# Swapping residues on a nanobody against a PemK/MazF family toxin

The target was a type II toxin-antitoxin system PemK/MazF family toxin from the Terrabacteria group.

Target sequence: MTRGEIWLAEVGRKARPVLILTRREVIDVRRFVTVAEITTSIRGLAAEVELDHGELGLDRPSVVNCDGLHTVAHTSLTRRVGVVDGATMAAVCWAVSYALGC

Starting nanobody, numbered sequentially rather than by an antibody scheme: QVQLVESGGGLVQAGGSLRLSCAASGSISGAFMMGWYRQAPGKQRELVAAIFRNGETAYADSVKGRFTLSRDNAKNTVYLQMNSLKPEDTAVYYCNVRLDSQYWGQGTQVTVSS

All structures and effects below came from a predictive model, and real binding may differ.

## CDR1 and CDR3

Step 1 made the swaps F32V and Q102H in the nanobody, and predicted affinity was far lower. F32 had packed against target A46, W94, A95 and Y98. Q102 had rested on target G44 to A46, hydrogen bonding to E50 and the backbone of G44, L45 and E48. The variant had no reliable pose, and the starting design remained the current lead.

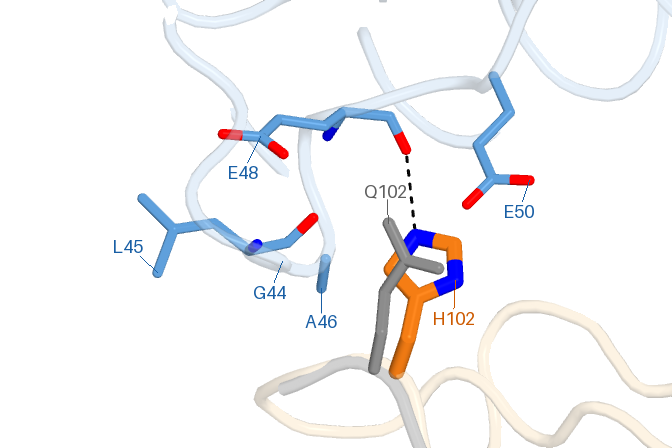
Q102H near target G44, L45, A46, E48 and E50, with the old side chain gray, the new one orange and target residues blue. Only one of the repeated predictions is pictured each time, with dashes for its possible hydrogen bonds; only those that persist from model to model count as bonds in the text.

Step 2 paired M33L with Q102L and was predicted to bind much more weakly. M33 had touched target A91. Leucine cannot make glutamine's side-chain hydrogen bonds, which may have mattered, but the model could not place this variant with confidence.

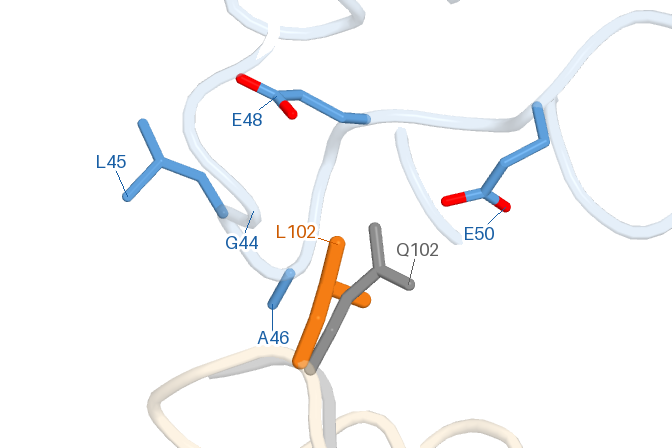
Q102L laid onto the earlier design's pose, near target G44, L45, A46, E48 and E50.

## CDR2 and CDR3

In step 3, F52Y and N54M made the modelled interaction far weaker. F52 had covered target A90, A91 and W94. Tyrosine added a hydrogen bond to the A91 backbone but left A90, while M54 stayed on W94. Binder M33 also lost A91, so the new bond may have come at the expense of packing.

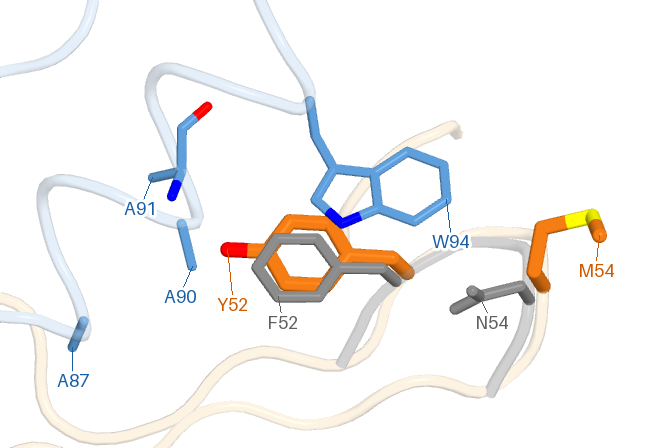
F52Y and N54M beside target A87, A90, A91 and W94.

Step 4, R98I with L99Q, was expected to reduce affinity. Binder R98 had formed a salt bridge with target E50 and hydrogen bonds to the A46 and E48 backbone; isoleucine only packed on A46. Q99 kept the backbone bond to target Y98. Binder R45 took over E50 as Y37 and Q102 let go, and binder E46 came near the like-charged target D52.

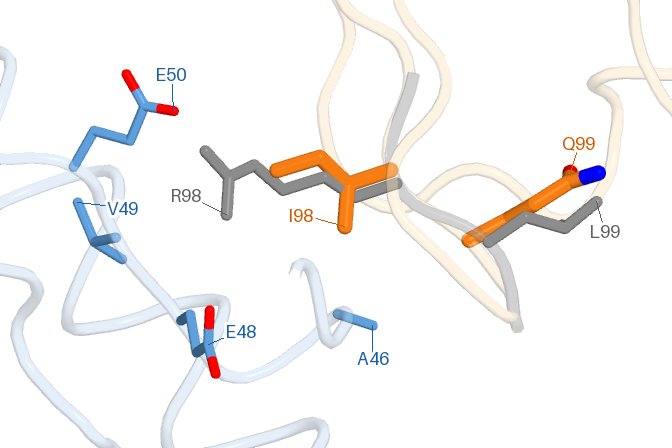
R98I and L99Q with target A46, E48, V49 and E50.

Step 5 tried F52W and S101I, and predicted affinity fell. The larger ring reached target W94 and S97 but left A90 and A91. Isoleucine, having no hydroxyl, lost serine's hydrogen bond to the target G44 backbone and only grazed that loop. Binder R53, A58 and Q102 lost packing too.

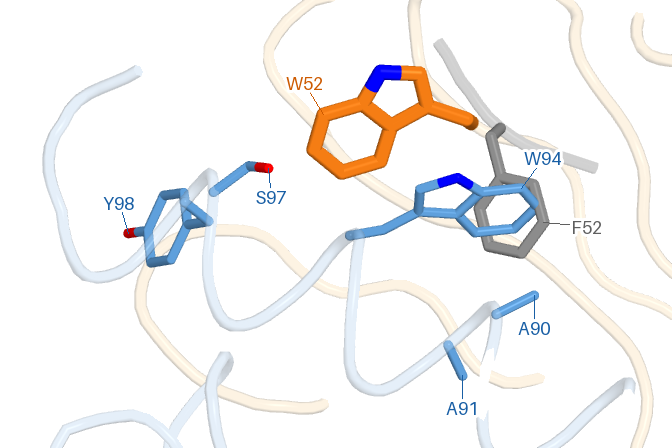
F52W among target A90, A91, W94, S97 and Y98.

With F52L and S101N, step 6 was predicted to bind far more weakly. Leucine kept only target W94, and N101 lacked the bond to G44. Binder M33 and E56 moved onto W94 while F32, R53 and N54 came off it. A new backbone bond between binder D100 and target A46 apparently did not compensate.

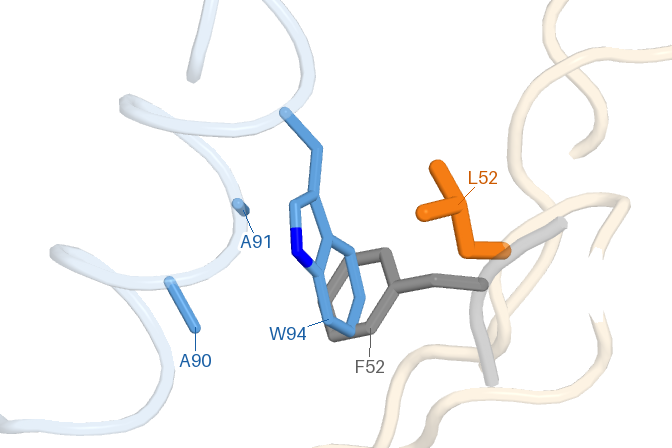
F52L next to target A90, A91 and W94.

## The CDRs around the target helix

Step 7 combined M33K and Y59F, which were expected to hurt badly. No trustworthy pose emerged. Lysine put a charge where methionine had met the nonpolar target A91, a plausible liability, whereas Y59 had only brushed target A87.

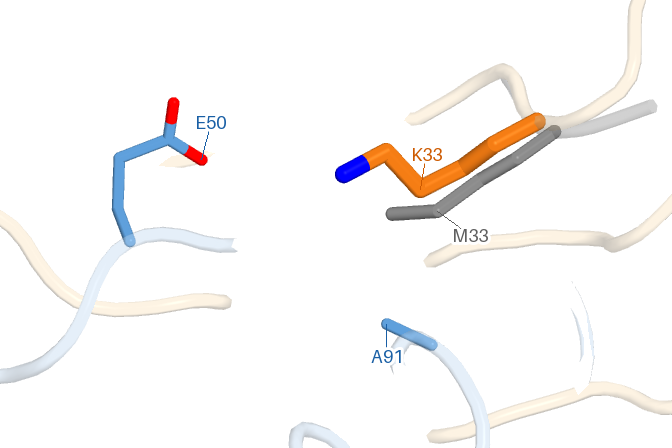
M33K laid onto the earlier design's pose, with target E50 and A91.

Step 8 used Y59F with L99N and left predicted affinity about the same, so the current lead stayed. F59 still grazed target A87, and N99 kept the bond to target Y98, which used its backbone. Binder Q102 lost its bond to target E50 at no evident cost. This tolerance of Y59F pointed to M33K as the likelier problem in step 7.

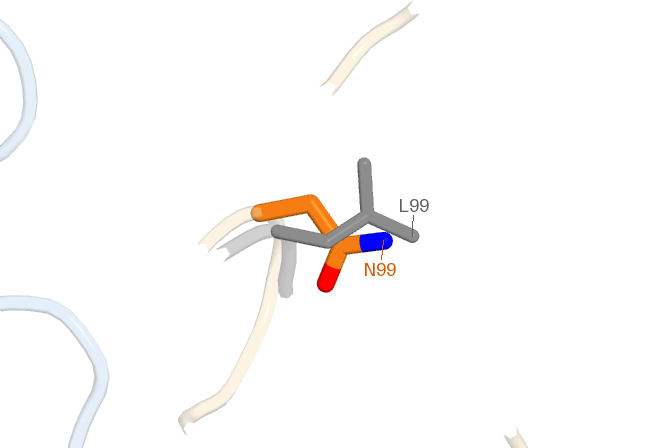
L99N, with no target residue close enough to draw.

For F32W and Q102F in step 9, predicted affinity was much lower, and the pose was too uncertain to interpret. Tryptophan may have crowded the site on the target helix, and phenylalanine could not reproduce glutamine's side-chain bonds to the target loop.

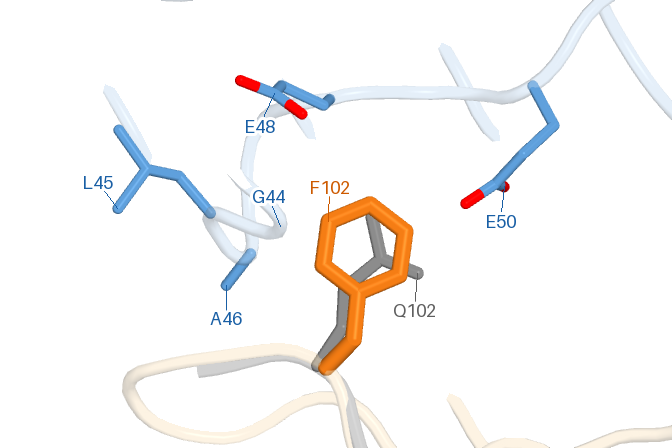
Q102F beside target G44, L45, A46, E48 and E50.

Step 10 brought in F32Y and N54V, and the modelled interaction got much weaker. Y32 kept all of phenylalanine's packing and added a hydrogen bond to the target A46 backbone, while V54 stayed on W94. However, binder Y37 and R98 lost target E50, and R53 lost W94. The extra hydroxyl may have nudged the binder out of register.

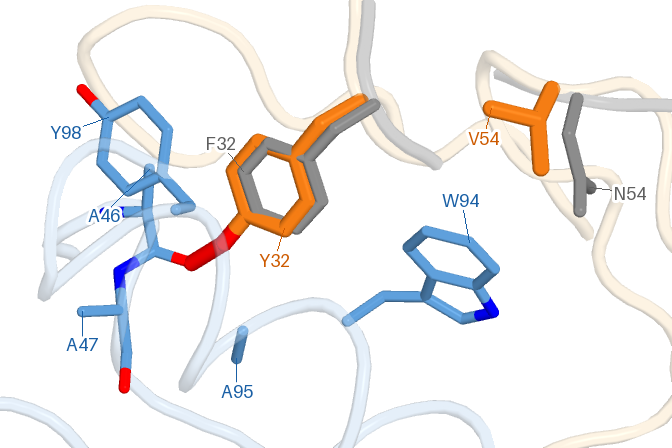
F32Y and N54V with target A46, A47, W94, A95 and Y98.

Step 11, F32M plus Y59I, was expected to reduce affinity sharply. Methionine held target W94, A95 and Y98, but both it and binder Q102 lost A46. I59 remained peripheral. A flexible chain perhaps spanned the target's helix and loop less well than a flat ring.

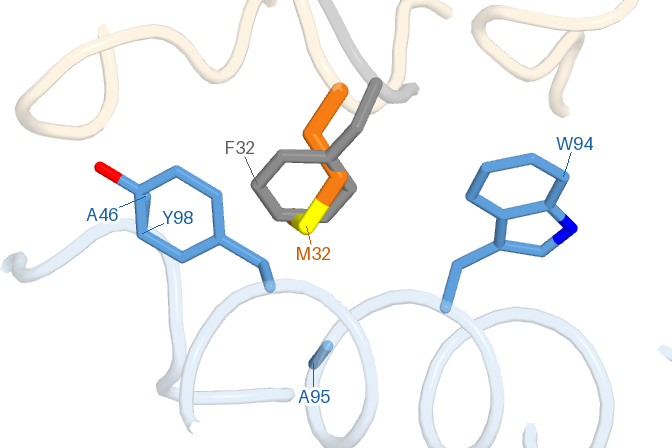
F32M against target A46, W94, A95 and Y98.

The F32L and N54I variant of step 12 was predicted to bind far more weakly. Both original residues had touched target W94, and leucine offered no aromatic face in place of F32's. Without a dependable pose, the cause stayed uncertain.

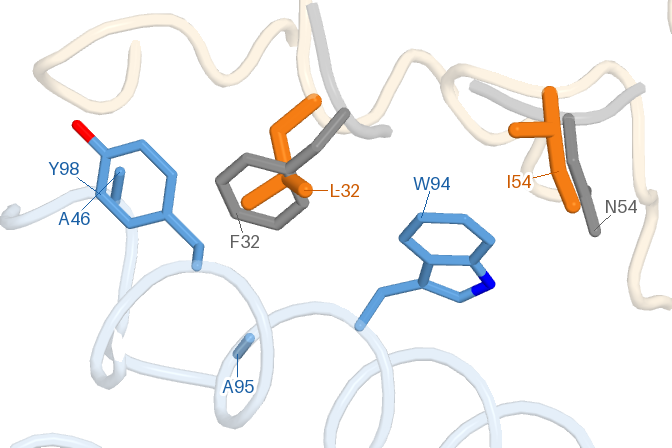
F32L and N54I near target A46, W94, A95 and Y98.

## Target W94 and the G44 to E50 stretch

Step 13 swapped in F52V and L99Y, and predicted affinity was lower. Valine touched only target W94, and Y99 kept the backbone bond to target Y98. Binder M33, E56 and A58 replaced R53 and N54 around W94, an exchange that did not clearly explain the decline.

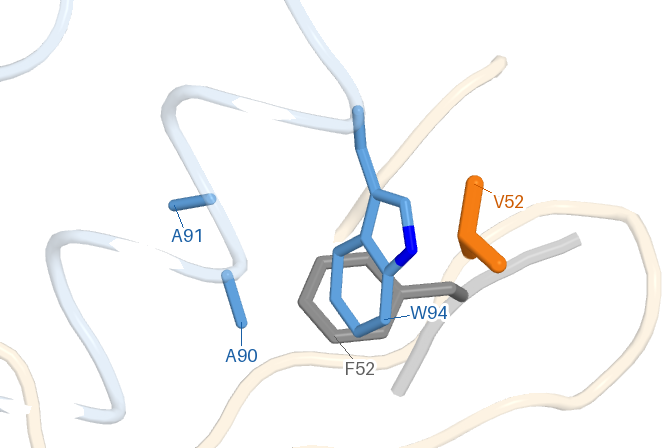
F52V with target A90, A91 and W94.

In step 14, R98F and S101F left the modelled interaction essentially unchanged and were not kept. The rings traded polar bonds for packing, binder F98 on target A46 and F101 on L45. Target E50 switched to binder R45, as in step 4, and D100 gained its backbone bond to A46. The original polar network therefore seemed replaceable.

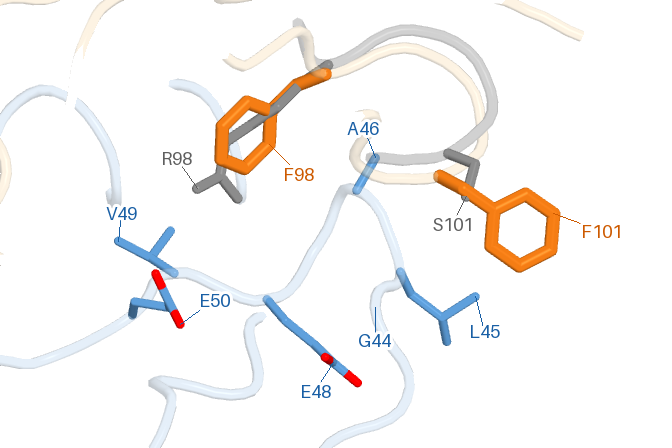
R98F and S101F along target G44, L45, A46, E48, V49 and E50.

N54Y and L99F, in step 15, were expected to hurt. Y54 still packed on target W94, and F99 still bonded to target Y98 through its backbone. The only contact lost was binder Q102's backbone bond with target G44, a possible but thin explanation.

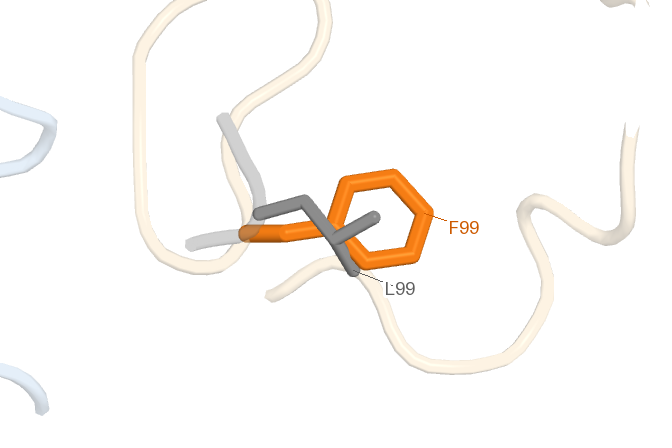
L99F, with no target residue near enough to show.

Step 16 introduced F52N and T57L, was predicted to bind more tightly, and became the current lead. N52 kept only target W94, and L57 lightly touched that ring, where threonine had made no lasting contact. Binder M33 gained W94 as R53 and N54 left it. Leucine and valine at 52 had produced similar shifts with lower predicted affinity, so these contacts did not explain the gain.

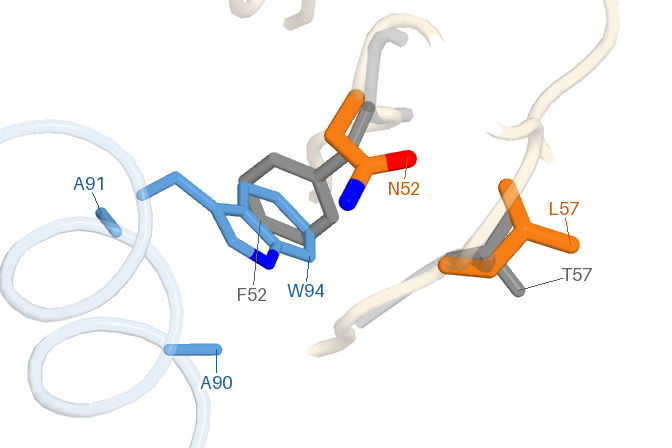
F52N beside target A90, A91 and W94.

Step 17 added R98V and Q102H to that design, and predicted affinity rose, making this the current lead. Binder R98 had already lost its salt bridge, and valine replaced its bonds to the target backbone with packing on A46. H102 packed on A46, kept the bond to the E48 backbone and paired backbones with G44, though it lacked the L45 bond. Binder L99 lost its bond to target Y98. Since Q102H also appeared in step 1, that earlier drop probably reflected F32V or the different surroundings.

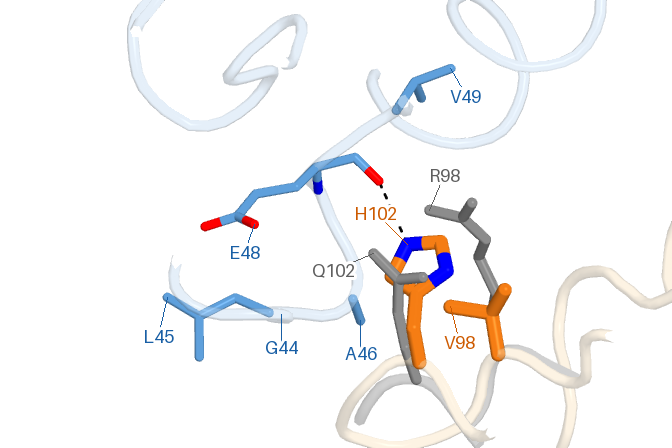
Q102H and R98V with target G44, L45, A46, E48 and V49.

Step 18 added A50V and L99I, which were expected to enhance affinity and were carried forward. Binder A50 had scarcely reached target W94; the larger valine packed against it, and binder E56 joined in. I99, like leucine, only skimmed target A46 and Y98. Fuller coverage of W94 was the likelier cause, though neither swap was tested alone.

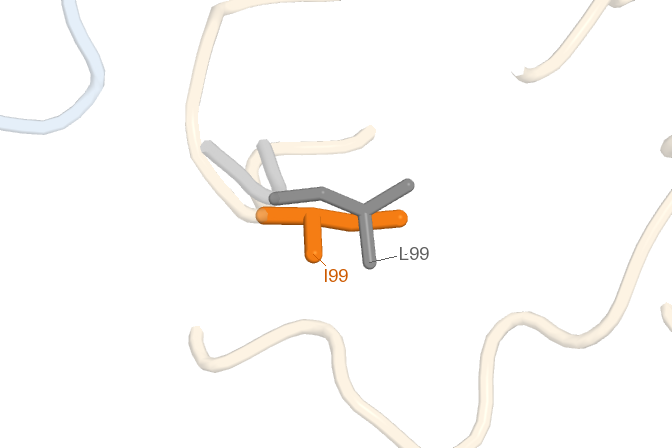
L99I, with no target residue within drawing range.

Step 19 put M33W and H102N into the current lead, and the modelled interaction became far weaker. W33 packed on target W94 and A95 but left A91. N102 bonded to the target backbone at G44, L45 and E48 but lost packing on A46. The pose shifted, and binder F32 lost A46, W94 and A95, suggesting that the bulky tryptophan had displaced its neighbor.

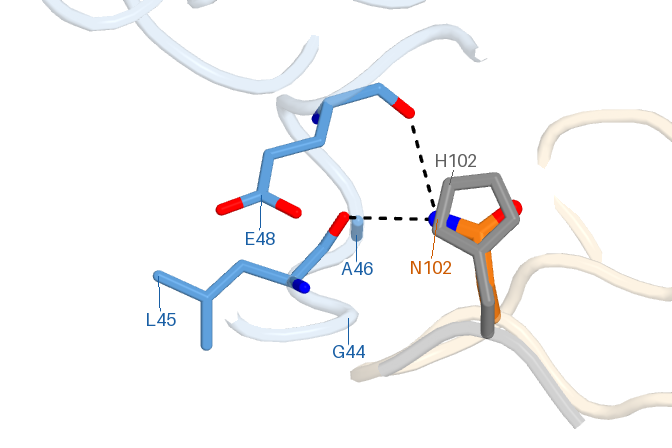
H102N near target G44, L45, A46 and E48.

## The whole interface

The best design came from step 18 and carried A50V, F52N, T57L, R98V, L99I and Q102H. It had a confidently modelled interface and was predicted to bind far more tightly than the start.

Final sequence: QVQLVESGGGLVQAGGSLRLSCAASGSISGAFMMGWYRQAPGKQRELVAVINRNGELAYADSVKGRFTLSRDNAKNTVYLQMNSLKPEDTAVYYCNVVIDSHYWGQGTQVTVSS

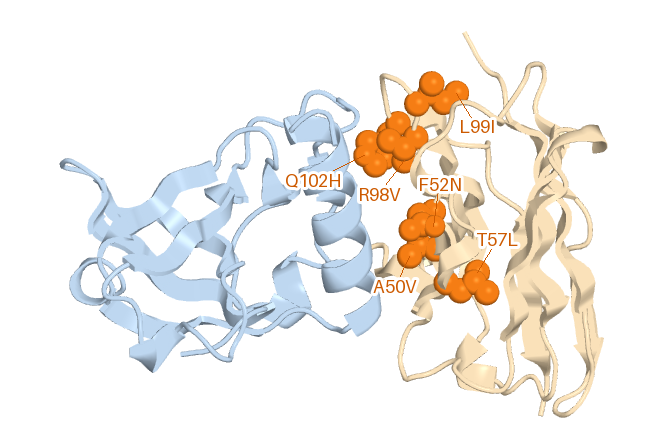
The final complex, with the target pale blue, the binder pale orange and side chains that differ from the start as orange spheres.

Because swaps always came in pairs, preferences at single positions remain inferences. On the target helix, the predictions favored phenylalanine at binder 32, spanning A46, W94, A95 and Y98, and methionine at 33, against A91 and W94. Every variant that changed either had far lower predicted affinity. They also favored surrounding target W94 with modest side chains: V50, N52 and E56, with L57 nearby. Larger rings at 52, or hydrophobic replacements for N54, appeared only in variants predicted to bind more weakly.

Along the target loop, the predictions favored a small hydrophobe at binder 98, on A46, together with histidine at 102, which both packed and hydrogen bonded to the backbone. Binder D100 added a backbone bond to A46, while position 99 needed no close side-chain contact. In the framework, R45 supplied the positive partner for target E50, though binder E46 still sat near the like-charged target D52.

The predictions argued against charge or extra bulk at binder 33, purely nonpolar side chains at 102, and adding hydrogen bonds at the cost of packing on the target's helix and A46.